The target is O-acetyl-ADP-ribose deacetylase, an enzyme that removes the acetyl group from O-acetyl-ADP-ribose.

Target sequence: MNSILVEKKFQSGQSLQIAQGDIAAEEVDAIVNAANEYLAHGGGVAWAISNRGGPKIQEESDAWVREHGPVSHAHPAWTSGGLLPAKFVIHAVGPVWGDGGEDKKLSDAVTGSLRVADELKCETVSMPAISTGIFGFPRERAAGIIFKAVAAYFKKNANSGLKQVRVVLFDQATVDAFLNEWRK

The binder is a nanobody, which starts as: DVQLVESGGGLVQPGGSLRLSCAASGMPLRYSEVSWFRQAPGKEREFIGAIEAVRDSTYYADSEKGRFTISRDNSKNTLYLQMNSLRPEDTAVYYCAAGFGRPRRGRRVYEYWGQGTLVTVSS

The site on the target consists mostly of loops. A glycine run, G42, G43 and G44, offers backbone for hydrogen bonds and close packing. Around it lie the aromatic and hydrophobic side chains of Y38, W47, I134 and F135, while a helix presents the polar Q58 and D62.

Every structure and every effect on binding described here comes from calculation, not experiment. Each variant mutates the best binder so far, the incumbent, and is compared with it.

## Variant 1: position 32

S to Y at position 32, in the binder's first recognition loop (CDR1), is predicted to bind worse. The incumbent's serine forms a hydrogen bond to the backbone of target G42. The variant cannot be placed reliably, so its contacts are unknown, but a tyrosine ring is probably too bulky to sit so close to the target's main chain.

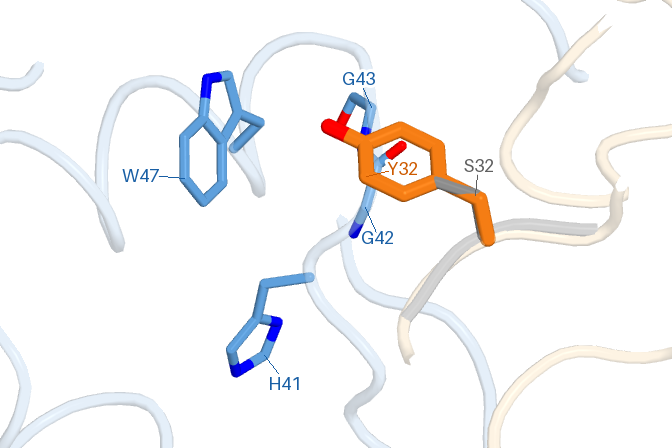
S to Y at position 32, overlaid on the incumbent's pose, with the old side chain gray, the new one orange, and target H41, G42, G43 and W47 blue. Dashes in these pictures mark polar contacts in a single prediction; only those that persist from model to model count as bonds in the text.

## Variant 2: position 31

Y to F at position 31, in CDR1, is strongly disfavored by the calculation. Binder Y31 rests against target A40 and Q58, pairs its backbone with that of G42, and hydrogen-bonds to D62. Phenylalanine lacks only the hydroxyl, yet no dependable complex emerges. This suggests that the bond to the target's carboxylate matters greatly.

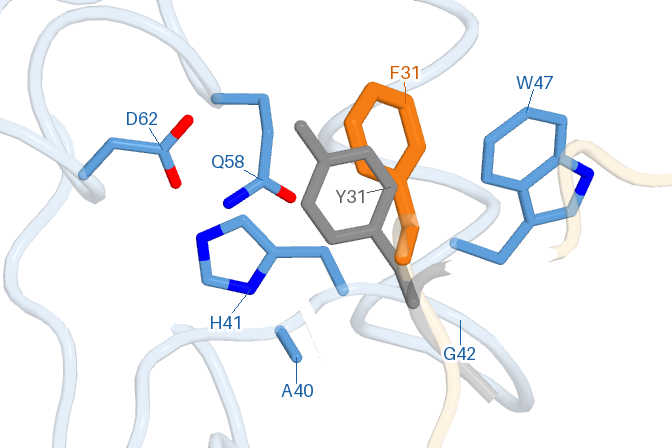
Y to F at position 31, with target A40, G42, Q58 and D62.

## Variant 3: position 111

With E to H at position 111, in CDR3, predicted affinity is much lower. The glutamate hydrogen-bonds to the backbone of target G44 and lies against I134, whereas the variant's placement is uncertain. A carboxylate is a good partner for a backbone amide, and a shorter, more rigid histidine probably cannot reproduce that geometry.

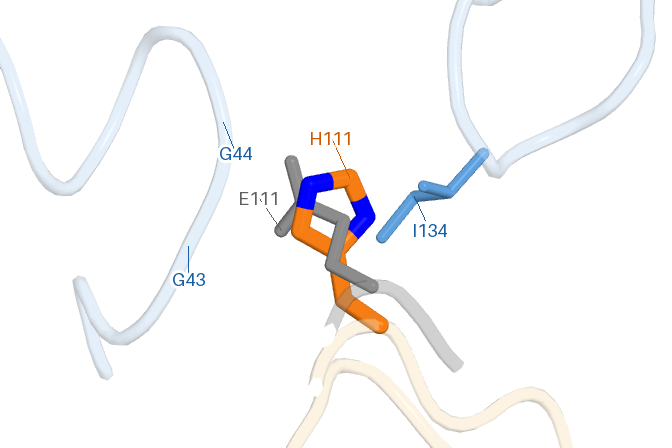
E to H at position 111, with target G43, G44 and I134.

## Variant 4: position 103

P to W at position 103, in CDR3, is predicted to destabilize the complex greatly. The proline has no persistent contact with the target and the variant has no well-defined binding mode, so contacts do not explain the loss. Proline may help shape the loop, or tryptophan may be too large here.

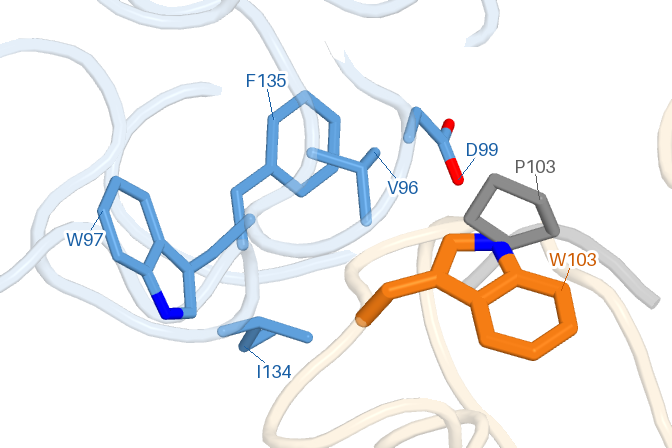
P to W at position 103, overlaid on the incumbent's pose, with target V96, W97, D99, I134 and F135.

## Variant 5: position 27

The calculation strongly disfavors M to F at position 27, in CDR1. Methionine fits against target G42 and W47, and with phenylalanine the binder's position becomes doubtful. Both residues are hydrophobic, so shape is the likely difference: a flexible chain can bend into a space that excludes a rigid ring.

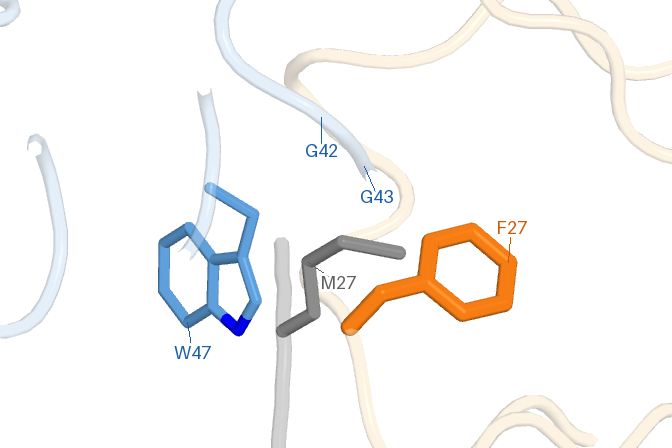
M to F at position 27, with target G42, G43 and W47.

## Variant 6: position 28

P to M at position 28, in CDR1, is predicted to bind much worse. The proline lies against target W47, a common pairing of proline with an aromatic ring. The variant yields no trustworthy arrangement. Methionine plausibly gives up both that compact fit and the backbone restraint that proline supplies.

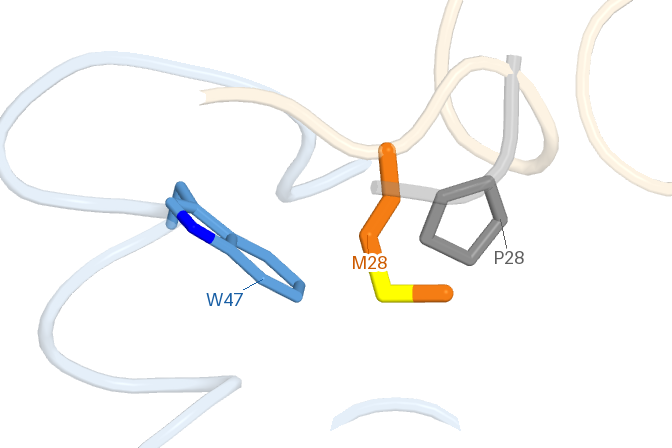
P to M at position 28, with target W47.

## Variant 7: positions 27 and 53

M to Y at position 27 in CDR1, together with A to Y at position 53 in CDR2, lowers predicted affinity. In the incumbent, M27 contacts target G42 and W47, while binder A53 only grazes target A40. Neither tyrosine can be located with confidence. Either ring could crowd the interface, and their effects cannot be separated.

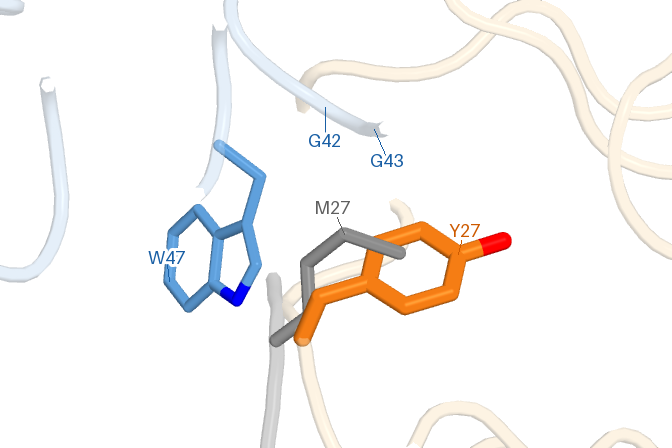
M to Y at position 27, with target G42, G43 and W47.

## Variant 8: position 31

Predicted affinity is far lower with Y to K at position 31. Lysine could in principle pair with target D62, the tyrosine's hydrogen-bond partner, but no reliable model shows it doing so. A positive charge apparently cannot replace a ring that also covers target A40 and Q58.

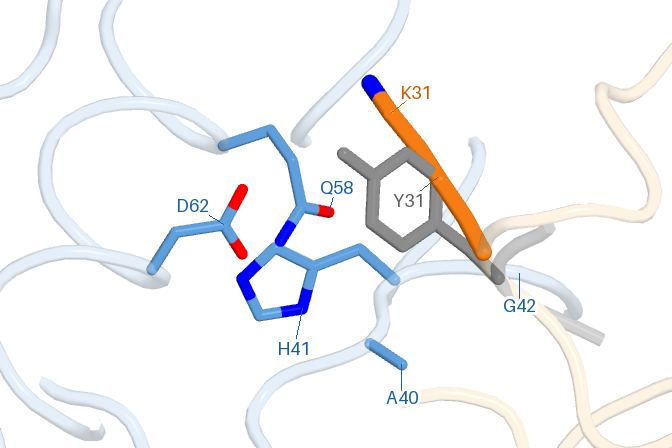
Y to K at position 31, with target A40, G42, Q58 and D62.

## Variant 9: position 31

Y to N at position 31 is heavily disfavored by the calculation, and the binding geometry is left unresolved. Asparagine can donate a hydrogen bond, but it is probably too short to reach target D62 and offers little surface to A40 and Q58. The starting design is still the incumbent.

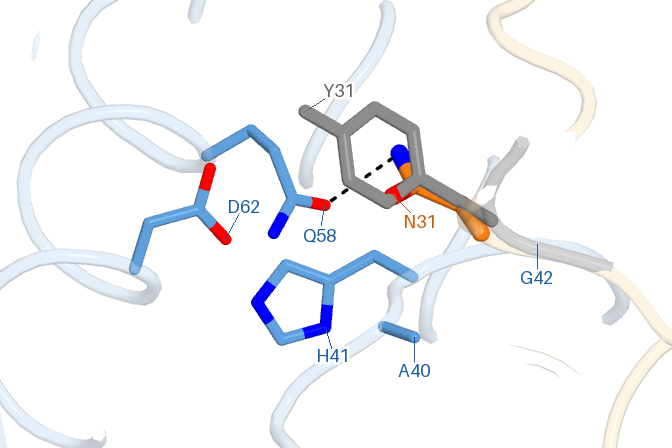
Y to N at position 31, with target A40, G42, Q58 and D62.

## Variant 10: position 112

Y to W at position 112, in CDR3, is predicted to bind much better. Tyrosine only skims target G42, G43 and G44, whereas tryptophan presses against G42 and G43 and reaches W47. Glycines leave the backbone exposed, and the broader indole likely covers that surface while adding aromatic contact.

Elsewhere, binder Y31 gains packing against target D62 and binder R55 gains a hydrogen bond to target Y38, while binder R102 loses its packing against target V96. This variant becomes the incumbent.

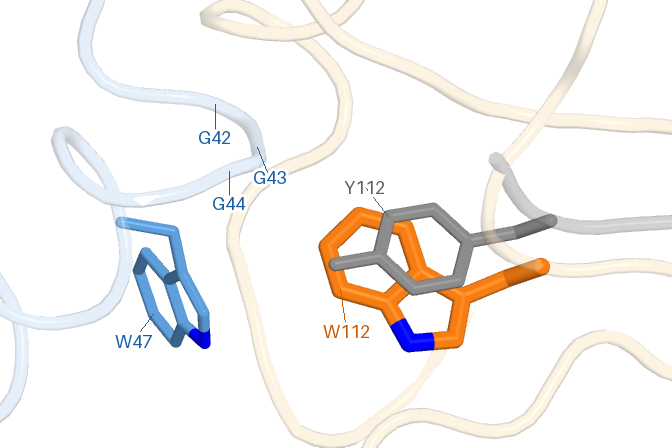
Y to W at position 112, with target G42, G43, G44 and W47.

## Variant 11: position 31

Y to H at position 31 is predicted to destabilize the complex severely. The incumbent's tyrosine contacts target A40, G42, Q58 and D62, but the histidine variant does not settle into a credible pose. Although histidine is both aromatic and polar, its smaller ring probably cannot span the distance to the target's aspartate.

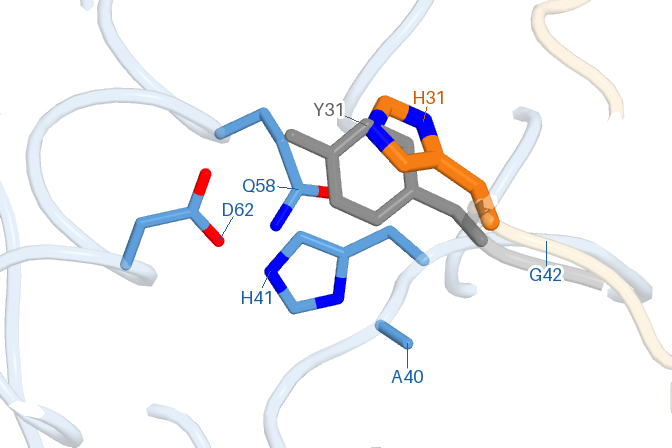
Y to H at position 31, with target A40, G42, Q58 and D62.

## Variant 12: position 102

R to D at position 102, in CDR3, leaves predicted affinity about the same. Arginine just brushes target V96 and F135, and aspartate makes no lasting contact. Tolerance of a charge reversal suggests that charge matters little here. The incumbent keeps its arginine.

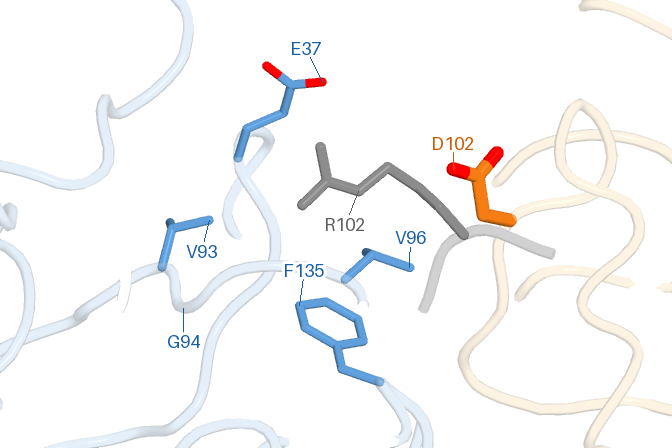
R to D at position 102, with target E37, V96 and F135.

## Variant 13: position 107

The calculation favors R to T at position 107, in CDR3. Neither residue touches the target consistently in this comparison, so the effect appears indirect. Binder S32 gains packing against target G42, and binder G101 gains a backbone hydrogen bond to target N36, while the bond from binder R55 to target Y38 disappears. The small, branched threonine may alter how the loop settles. It is carried forward.

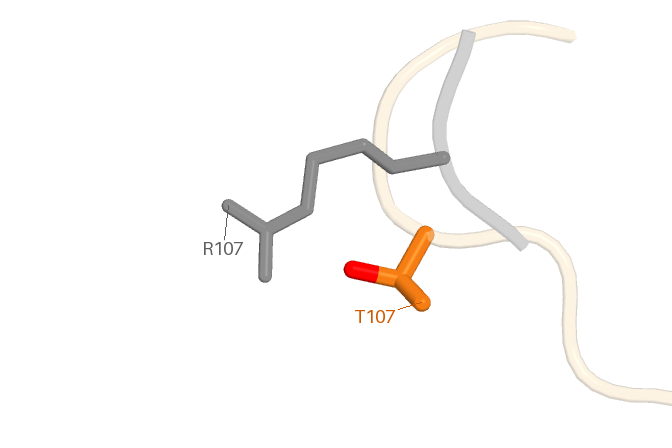
R to T at position 107, with no target residue near enough to draw.

## Variant 14: position 101

G to A at position 101, in CDR3, is predicted to bind worse. The glycine's backbone hydrogen bond to target N36 is lost, and alanine makes no stable contact in its place. Binder F100 also loses its packing against target A35 and A46, and binder R105 loses a salt bridge with target D99. Such widespread effects from a methyl group suggest that the loop relies on glycine's backbone freedom.

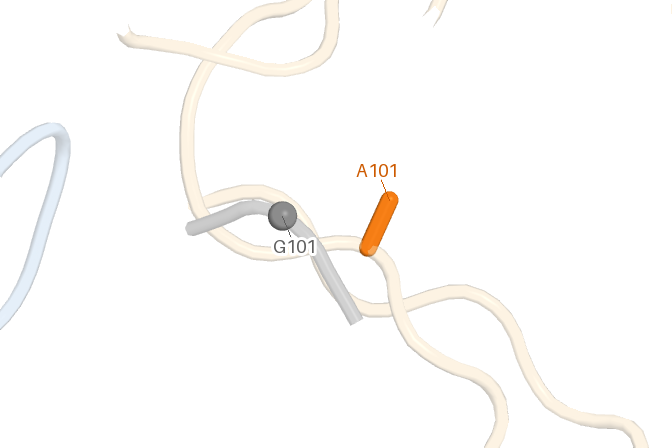
G to A at position 101, with the incumbent overlaid on the variant's pose and no target residue near enough to draw.

## Variant 15: position 99

With G to L at position 99, in CDR3, predicted affinity is much lower. The glycine lightly touches target G42 and G43, and the variant cannot be positioned with any certainty. Leucine may lack room beside the glycine run, or may distort the loop that presents binder F100.

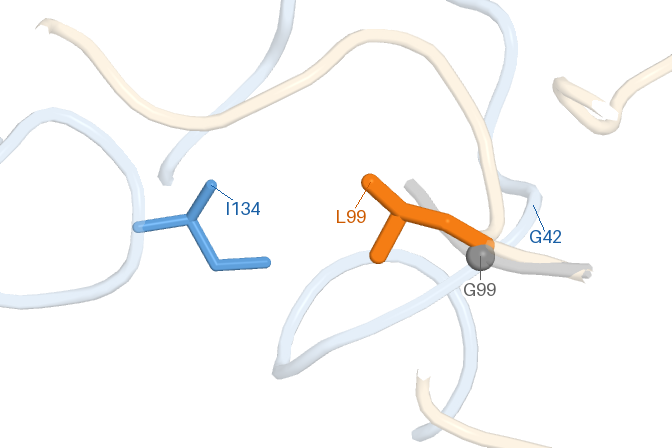
G to L at position 99, overlaid on the incumbent's pose, with target G42 and I134.

## Variant 16: positions 55 and 102

R to F at position 55 in CDR2 and R to V at position 102 in CDR3 are together predicted to stabilize the complex. The partners do not change: binder position 55 lies against target Y38, and binder position 102 against target F135. Nonpolar side chains plausibly suit these aromatic surfaces better than arginines, which are costly to remove from water. Neither mutation can be credited alone, and both enter the incumbent.

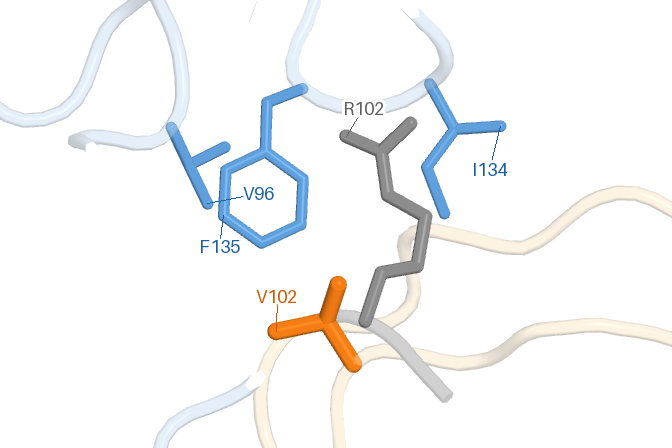
R to V at position 102, with target V96, I134 and F135.

## Variant 17: positions 28 and 31

P to S at position 28 with Y to L at position 31, both in CDR1, is strongly disfavored by the calculation. The pair removes the proline resting on target W47 and the tyrosine reaching target D62, and the new contacts cannot be assigned. The loss agrees with earlier variants at both positions but cannot be divided between them.

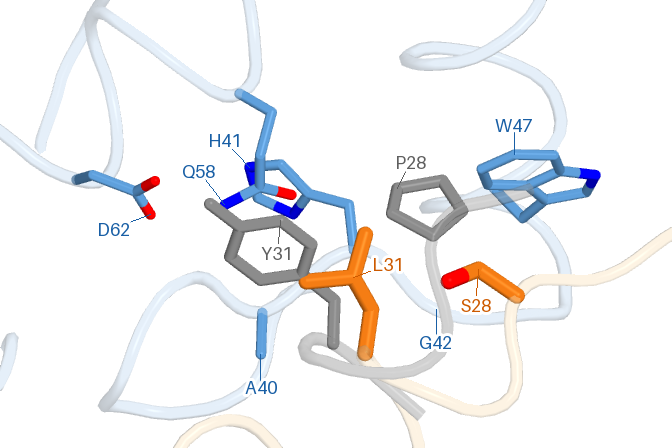
P to S at position 28 and Y to L at position 31, with target A40, G42, W47, Q58 and D62.

## The resulting design

The best design is variant 16, which differs from the start by carrying F55, V102, T107 and W112. It is predicted to bind much better than the start, and its interface is modelled with confidence.

Final sequence: DVQLVESGGGLVQPGGSLRLSCAASGMPLRYSEVSWFRQAPGKEREFIGAIEAVFDSTYYADSEKGRFTISRDNSKNTLYLQMNSLRPEDTAVYYCAAGFGVPRRGTRVYEWWGQGTLVTVSS

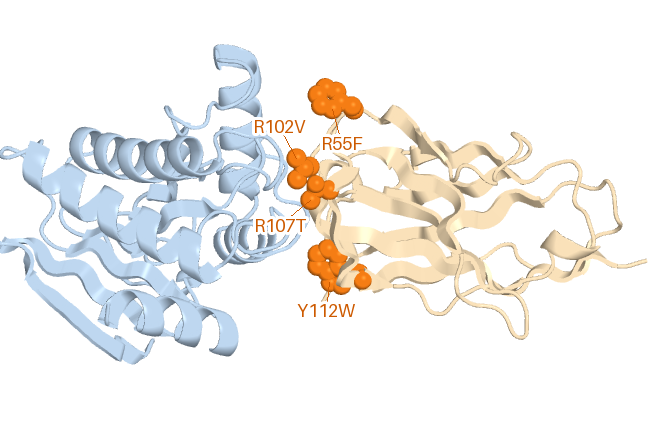
The whole final complex, with the target pale blue, the binder pale orange, and side chains that differ from the start as orange spheres.

## What this target wants from a binder

The predictions favor a close fit around the target's glycine run and W47. In the binder's CDR1, this means a flexible M27 and a compact P28 against target W47, a small polar S32 beside target G42, and Y31 with both ring and hydroxyl to reach target D62.

In CDR3, they favor a broad aromatic W112 across target G43 and W47, and a carboxylate at binder position 111 facing the backbone of target G44. Binder F100 sits among target A35, N36, G43, A46, I134 and F135 and looks central, although no variant tests it. Toward the edges, the calculation prefers nonpolar residues at binder positions 55 and 102, taken as a pair, and threonine over arginine at 107, which contacts target I134 in the final model.

The predictions argue against replacing the binder's Y31, adding side chains at G99 or G101, putting aromatic rings at positions 27 or 32, and exchanging P28 or P103 for larger residues.